Designing a minibinder for an Actinomycetes carrier domain-containing protein

Target sequence: MSAPVASAAAVTVADRVRVALRLQFGALVDPVGADDLLSDALGDRYDSLAALECVCRIESTFGIEVDFVEHDIRHHFSTLRLIAEFVAERLEDLAVLGGATDS

Starting binder, 83 residues: DSEEEALKEILKRLKEHPDPQSEFLKDLVIIRMYMMIMEGGEEEEEFDEEIKEYMAKLAKMDPERLKKLAKKADKVIEYLMKQ

Backbone model:
């Protein structure tokens, strides 16, 4: 429901997030809706260690670094949509800071 | 050593003050302690059964990913030690 979901960049992020989680959880991710709690949808397969592994995969996939002190990672990694929004915000922040000096 | 005792104190504090973040932070502390064991520092028999089971899961993880997580844990532990 965020405004950037319809953009090509936001769609690409969401698709790439789903691919990354599919590498970790296989076909079990395929029926998971964007707003479904991953802990509910995947059950015991999405414990806290799996969430930490997921963070590492997302960092590698998008070239970002997640700060565990600054961000409530448990919340941001609770659904596919929240992961995608978190990643998009991190990438947007980097682009804004870098783009501000283009003039 | 003093790092081992500090980690055990942090674990105790996290168990006594549960919140949505506490389980995540507890996991990171256990990961750091596991890496100390792997480097020959700490005896596993001092841990309760729940922690030993968690460490058994860590033993199955890709060692390079585990090292990456342990480095991330360092920042969190440093923050917790200053509170």
């Amino acid at each position: 429901m965020s405004a950037p979901v319809a953009s090509a960049a936001a769609v690409t992020v969401a698709d790439r997030v789903r691919v990354a989680l599919r590498l970790q959880f296989g076909a079990l991710v395929d029926p998971v809706g964007a707003d479904d709690l991953l802990s509910d949808a995947l059950g015991d397969r999405y414990d806290s260690l799996a969430a930490l592994e997921c963070v590492c995969r997302i960092e590698s996939t998008f070239g970002i670094e997640v700060d565990f002190v600054e961000h409530d990672i448990r919340h941001h990694f609770s659904t596919l949509r929240l992961i995608a929004e978190f990643v998009a915000e991190r990438l947007e922040d980097l682009a804004v800071l870098g783009g501000a000096t283009d003039s | 050593d003093s790092e081992e005792e500090a980690l055990k104190e942090i674990l105790k504090r996290l168990k006594e003050h549960p919140d949505p973040q506490s389980e995540f932070l507890k996991d990171l502390v256990i990961i750091r302690m596991y890496m100390m064991i792997m480097e020959g520092g700490e005896e596993e028999e001092e841990f309760d059964e729940e922690i030993k089971e968690y460490m058994a899961k860590l033993a199955k993880m890709d060692p390079e990913r585990l090292k990456k997580l342990a480095k991330k844990a360092d920042k969190v532990i440093e923050y917790l030690m200053k509170q």

The site on the target combines exposed nonpolar side chains (L49, L52, C56, F68, V69, I73) with polar and charged ones (D47, S48, E53, E59, R74). The starting binder meets it mainly through helices 2, 3 and 4. All structures and binding effects here are computed predictions, and none is a laboratory measurement. Every change is made in the binder, and each mutant is built from and compared with the current lead, the best design so far.

1. Problem: Are Q to N at position 21 and K to H at position 72 likely to strengthen binding? Solution: Yes, likely. Loop residue Q21 only grazes the target, whereas the shorter N21 hydrogen bonds to the backbone of target F68, H71, I73 and R74. On helix 4, H72 trades lysine's salt bridge to target E59 for a hydrogen bond and still rests against target F68. The asparagine plausibly anchors the loop, though either change could be responsible. This mutant becomes the current lead.

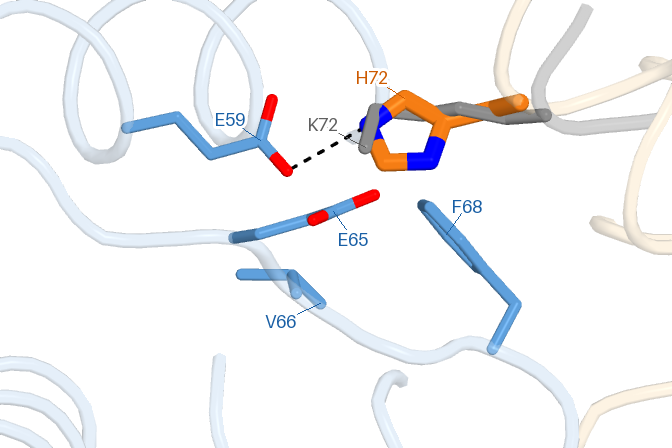
K to H at position 72 near target E59 and F68, with the old side chain gray, the new one orange and target residues blue. In every panel, a dashed line is a polar contact in that particular model; the description keeps to bonds found in a majority of the models.

2. Problem: What is the predicted outcome of K to R at position 57 and L to F at position 58? Solution: No meaningful shift. On helix 3, R57 keeps the salt bridge to target D47 and adds contact with target L49, which F58 touches just as leucine does. Each side chain keeps its chemical character, which may explain the tie. The lead stays.

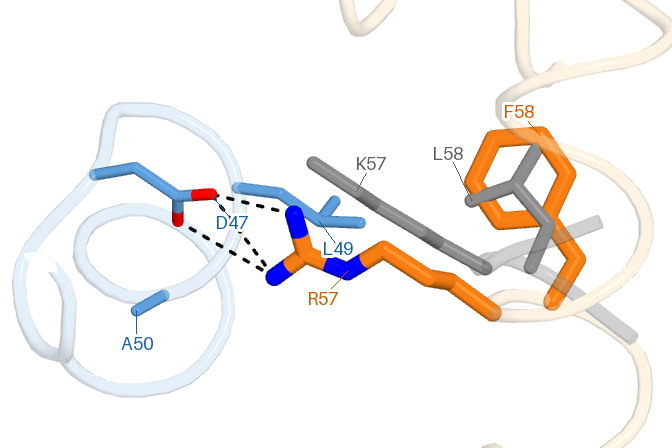
K to R at position 57 and L to F at position 58, beside target D47 and L49.

3. Problem: Do D to T at position 27 and K to R at position 68 help, hurt or leave predicted binding unchanged? Solution: They are neutral. On helix 2, T27 gives up a hydrogen bond to target S48 but lies against S48, L49 and L52. On helix 4, R68 preserves lysine's bonds to target E59 and S60 while losing one to the C56 backbone. Neither change is kept.

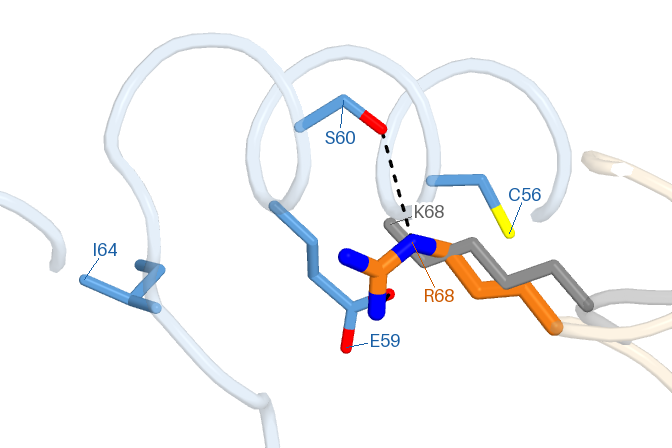
K to R at position 68, with target C56, E59 and S60.

4. Problem: With I to L at position 31 and L to K at position 69, would you expect a stronger or weaker binder? Solution: Much weaker, by prediction. Position 31 on helix 2 hardly reaches target L52 either way. On helix 4, L69 sits against target L52 and C56; K69 also reaches target L49 and forms a salt bridge with E53, but neighboring binder residues lose contacts. Placing a charge on this greasy patch probably costs more than the bridge repays. The mutant is dropped.

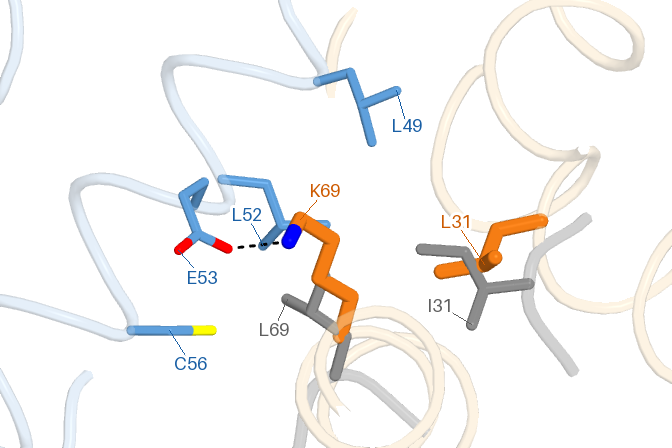
L to K at position 69 and I to L at position 31, with target L49, L52, E53 and C56.

5. Problem: After L to M at position 69 and K to H at position 75, is the binder predicted to attach better? Solution: No, it attaches less well. M69 stays on target L52 but leaves C56 for L49 and E53. Farther along helix 4, H75 loses lysine's salt bridge to target E65. Either loss could matter, although both replacements of L69 are consistent with leucine fitting best. The lead is unchanged.

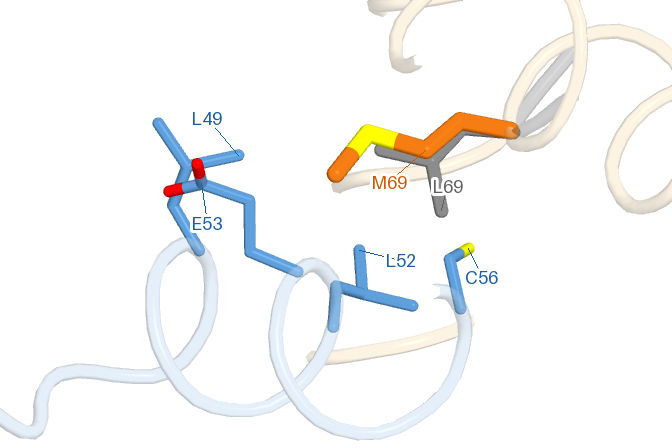
L to M at position 69, with target L49, L52, E53 and C56.

6. Problem: Are D to T at position 27 and Y to H at position 79 likely to strengthen binding? Solution: No, probably neutral. T27 again exchanges the hydrogen bond to target S48 for packing, and H79 on helix 4 touches target V69 as tyrosine does. Two ties with threonine suggest that the S48 bond is replaceable. The lead stays.

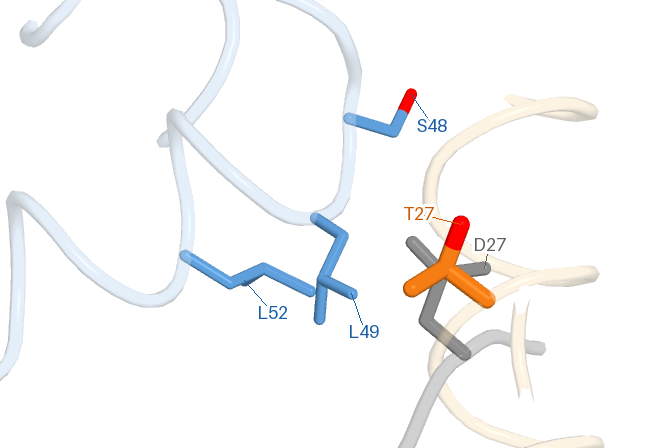
D to T at position 27, with target S48, L49 and L52.

7. Problem: What is the predicted outcome of F to Y at position 24 and R to N at position 65? Solution: No meaningful shift. On helix 2, either aromatic ring nestles among target S48, A51, L52, F68, I73 and R74, so the added hydroxyl appears tolerated. On helix 4, N65 removes a positive charge near target R57 and keeps contact with C56, but loses E53. Neither change is carried forward.

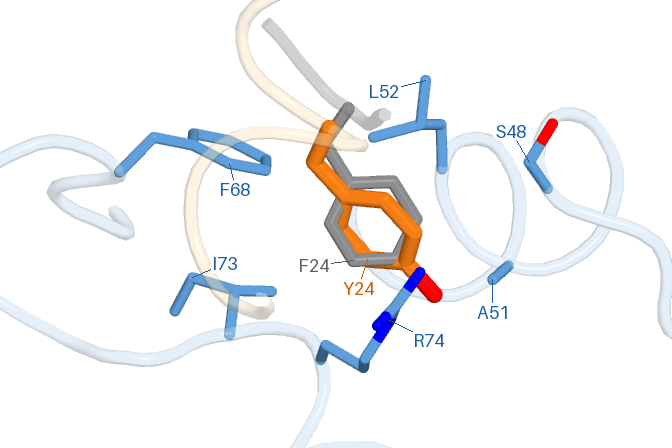
F to Y at position 24, among target A51, L52, F68, I73 and R74.

8. Problem: Rate the predicted effect of K to Y at position 57 and H to Y at position 72: helpful, harmful or neutral? Solution: Neutral. Y57 forfeits the salt bridge to target D47 and leans on L49. Y72 retains histidine's hydrogen bond to target E59 and contact with F68, adding V55 and C56. Meanwhile binder Y54 and L58 come off target L49, so gains and losses may cancel. The lead stays.

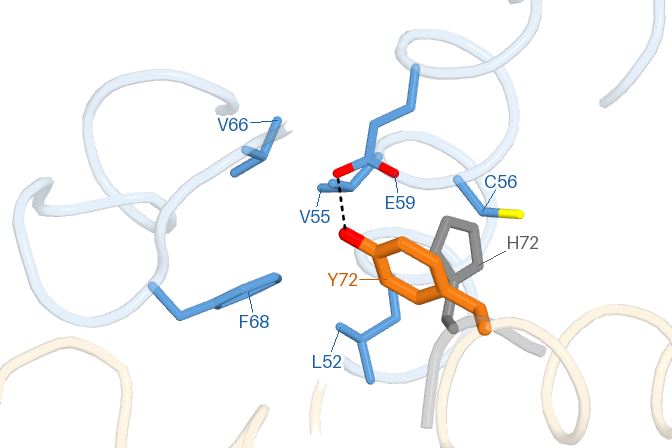
H to Y at position 72 near target V55, C56, E59 and F68, with the old binder overlaid on the new pose.

9. Problem: With Y to L at position 54 and K to Q at position 68, would you expect a stronger or weaker binder? Solution: Stronger, by prediction. On helix 3, L54 covers target L49 with a smaller side chain than tyrosine. Q68 replaces the salt bridge to target E59 with a hydrogen bond and keeps its bond to the C56 backbone. Binder D27 also gains a bond to the backbone of target L49. A snugger fit is plausible, but the two changes cannot be judged separately. Both enter the current lead.

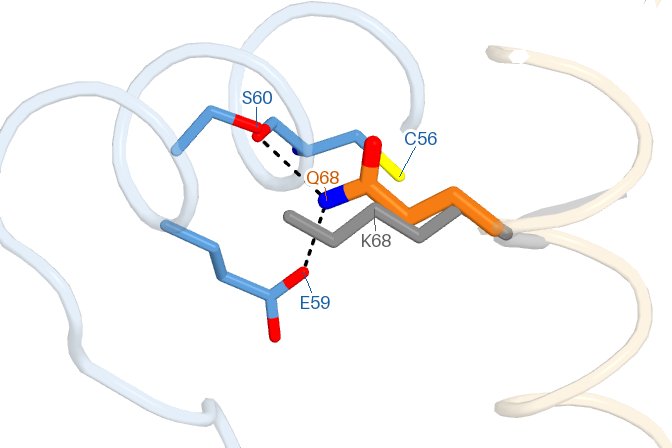
K to Q at position 68, with target C56, E59 and S60.

10. Problem: After D to G at position 19 and R to T at position 65, is the binder predicted to attach better? Solution: Yes, it attaches better. Position 19 makes no lasting target contact before or after. T65 removes the positive charge near target R57 and touches both E53 and C56. Charge relief alone seems insufficient, since the mutant with N65 only ties; threonine's packing or glycine's effect on the binder's loop may contribute. This becomes the current lead.

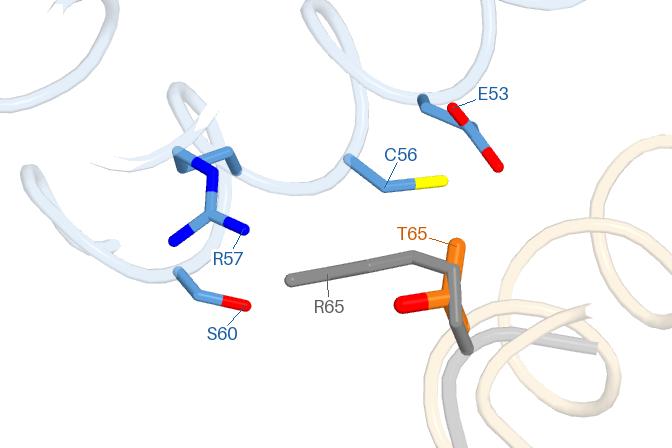
R to T at position 65, with target E53, C56 and R57.

11. Problem: Are T to E at position 65 and H to E at position 72 likely to strengthen binding? Solution: No, they probably weaken it greatly. E65 in the binder gains a salt bridge to target R57, but loses threonine's packing and sits near the negative target E53. E72 turns a hydrogen bond with target E59 into another meeting of like charges. Binder N21 and Q68 also lose backbone bonds to the target. Repulsion is the likely cause, and the mutant is dropped.

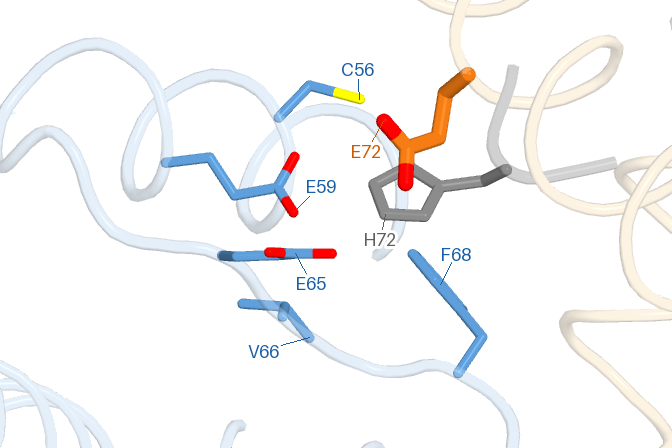
H to E at position 72, with target C56, E59 and F68.

12. Problem: What is the predicted outcome of I to L at position 10 and K to R at position 57? Solution: No meaningful shift. Position 10 on helix 1 is off the interface. In this lead K57 already touches target L49 and pairs with D47, and arginine simply does the same. The lead stays.

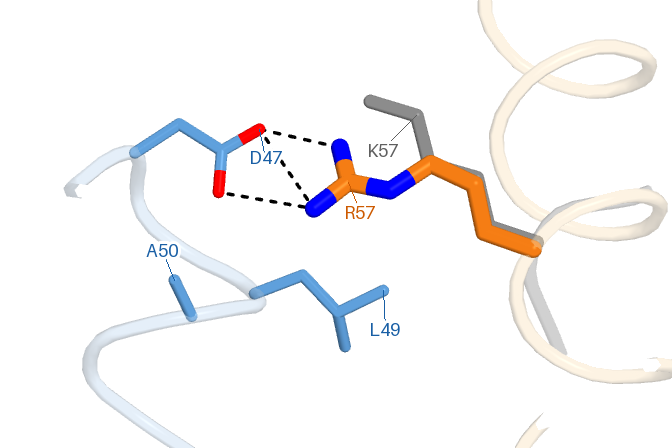
K to R at position 57, with target D47 and L49.

13. Problem: Do L to V at position 25 and L to W at position 54 help, hurt or leave predicted binding unchanged? Solution: They hurt badly. V25 on helix 2 loses leucine's faint contact with target F68. W54 still touches target L49, but binder D27 loses its bond to that residue's backbone. The contacts hardly explain so large a drop. Tryptophan may crowd the site, or valine, a poorer helix former, may unsettle the binder. Neither is kept.

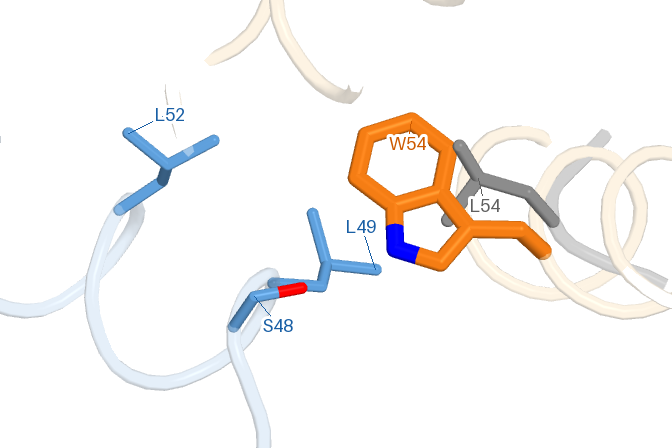
L to W at position 54, with target S48, L49 and L52.

14. Problem: With L to Q at position 58 and M to E at position 61, would you expect a stronger or weaker binder? Solution: Weaker, by prediction. Both new side chains still touch target L49, but binder L54 and K57 no longer do. Loop residue E61 also brings a negative charge near target E53, where methionine simply packs. Polar groups probably make a poor cover for the exposed leucine. The lead is unchanged.

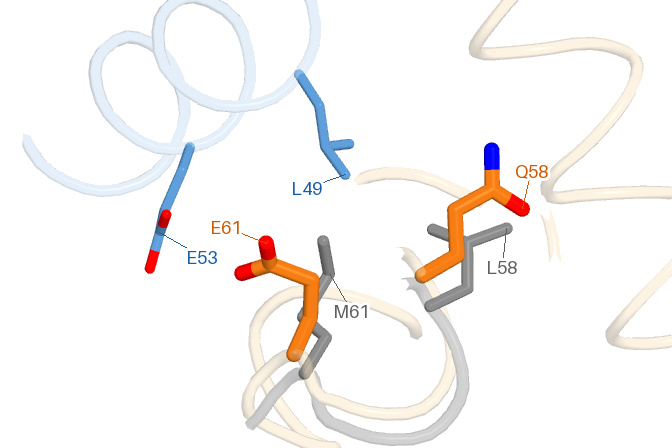
M to E at position 61 and L to Q at position 58, with target L49 and E53.

15. Problem: After I to E at position 51 and K to R at position 57, is the binder predicted to attach better? Solution: No, about as before. Position 51 on helix 3 has no stable target contact, which may be why it accepts a charge. R57 reproduces lysine's contacts with target D47 and L49. The lead stays.

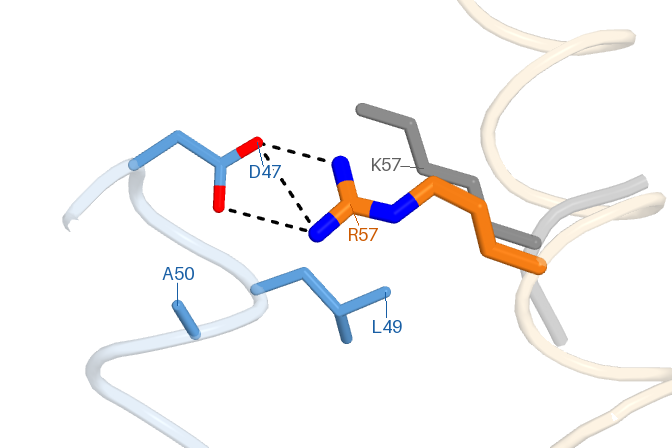
K to R at position 57, beside target D47 and L49.

16. Problem: Are K to R at position 57 and A to G at position 73 likely to strengthen binding? Solution: No, probably neutral. R57 again pairs with target D47. Binder position 73 on helix 4 stays clear of the target, and glycine's tendency to loosen helices has no evident cost here. Neither change is kept.

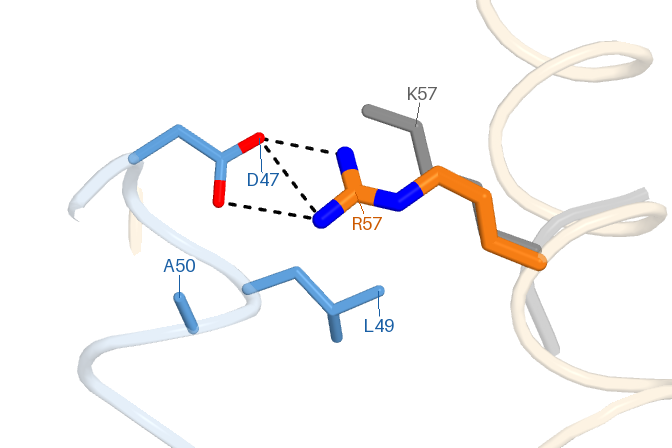
K to R at position 57, near target D47, L49 and A50.

17. Problem: What is the predicted outcome of M to K at position 35 and K to R at position 57? Solution: No meaningful shift. Neither residue at position 35 on helix 2 engages the target, and R57 preserves the contacts with target D47 and L49. Lysine and arginine look interchangeable at position 57. The lead stays.

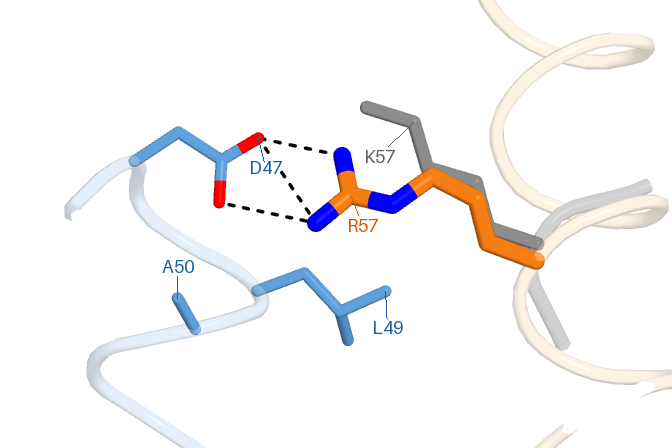
K to R at position 57, alongside target D47 and L49.

18. Problem: Rate the predicted effect of P to L at position 20 and N to Q at position 21: helpful, harmful or neutral? Solution: Very harmful. L20 loses the hydrogen bond between proline's backbone and target R74. Q21 still bonds to the backbone of target F68 and H71, but no longer to I73 or R74. The longer amide probably fits this stretch less well, and removing proline may also loosen the binder's loop. The mutant is dropped.

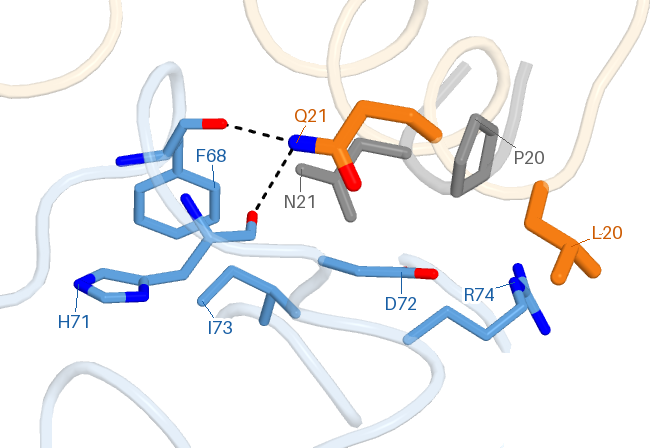
N to Q at position 21 and P to L at position 20, with target F68, H71, I73 and R74.

The best design overall is mutant 10, which carries G19, N21, L54, T65, Q68 and H72. It is predicted to bind far better than the starting design, with a confidently modelled interface.

Final sequence: DSEEEALKEILKRLKEHPGPNSEFLKDLVIIRMYMMIMEGGEEEEEFDEEIKELMAKLAKMDPETLKQLAKHADKVIEYLMKQ

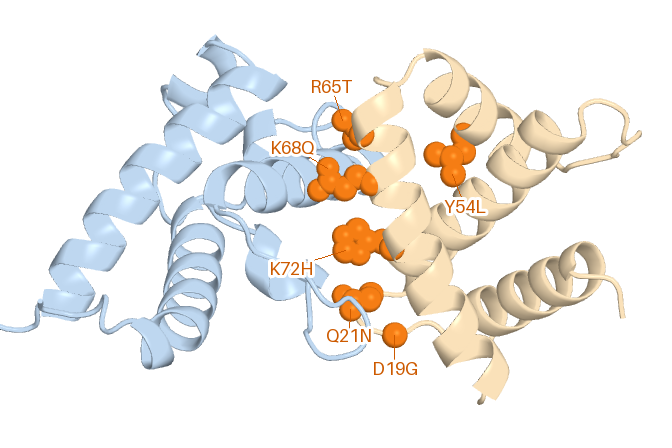
The final complex, with the target pale blue, the binder pale orange and the side chains that differ from the start as orange spheres.

What does this target want from a binder? With the caution that the changes come in pairs, the predictions favor P20 followed by N21, whose short amide bonds to the target backbone at F68, H71, I73 and R74. They favor an aromatic ring at binder position 24 and leucines at 28 and 69 over the nonpolar patch formed by target L52, C56 and F68. Around target L49, they favor nonpolar cover from binder L54, L58 and M61, with phenylalanine tolerated at 58.

On the polar rim, the predictions favor a compact, uncharged T65 in the binder, with Q68 and H72 as hydrogen bonding partners for target E59; tyrosine also appears acceptable at 72. Lysine or arginine at binder position 57 pairs with target D47, and binder K75 pairs with target E65. They argue against acidic binder residues at 61, 65 and 72, a charge at 69, tryptophan at 54, polar cover for target L49, and disturbing the loop at 20 and 21.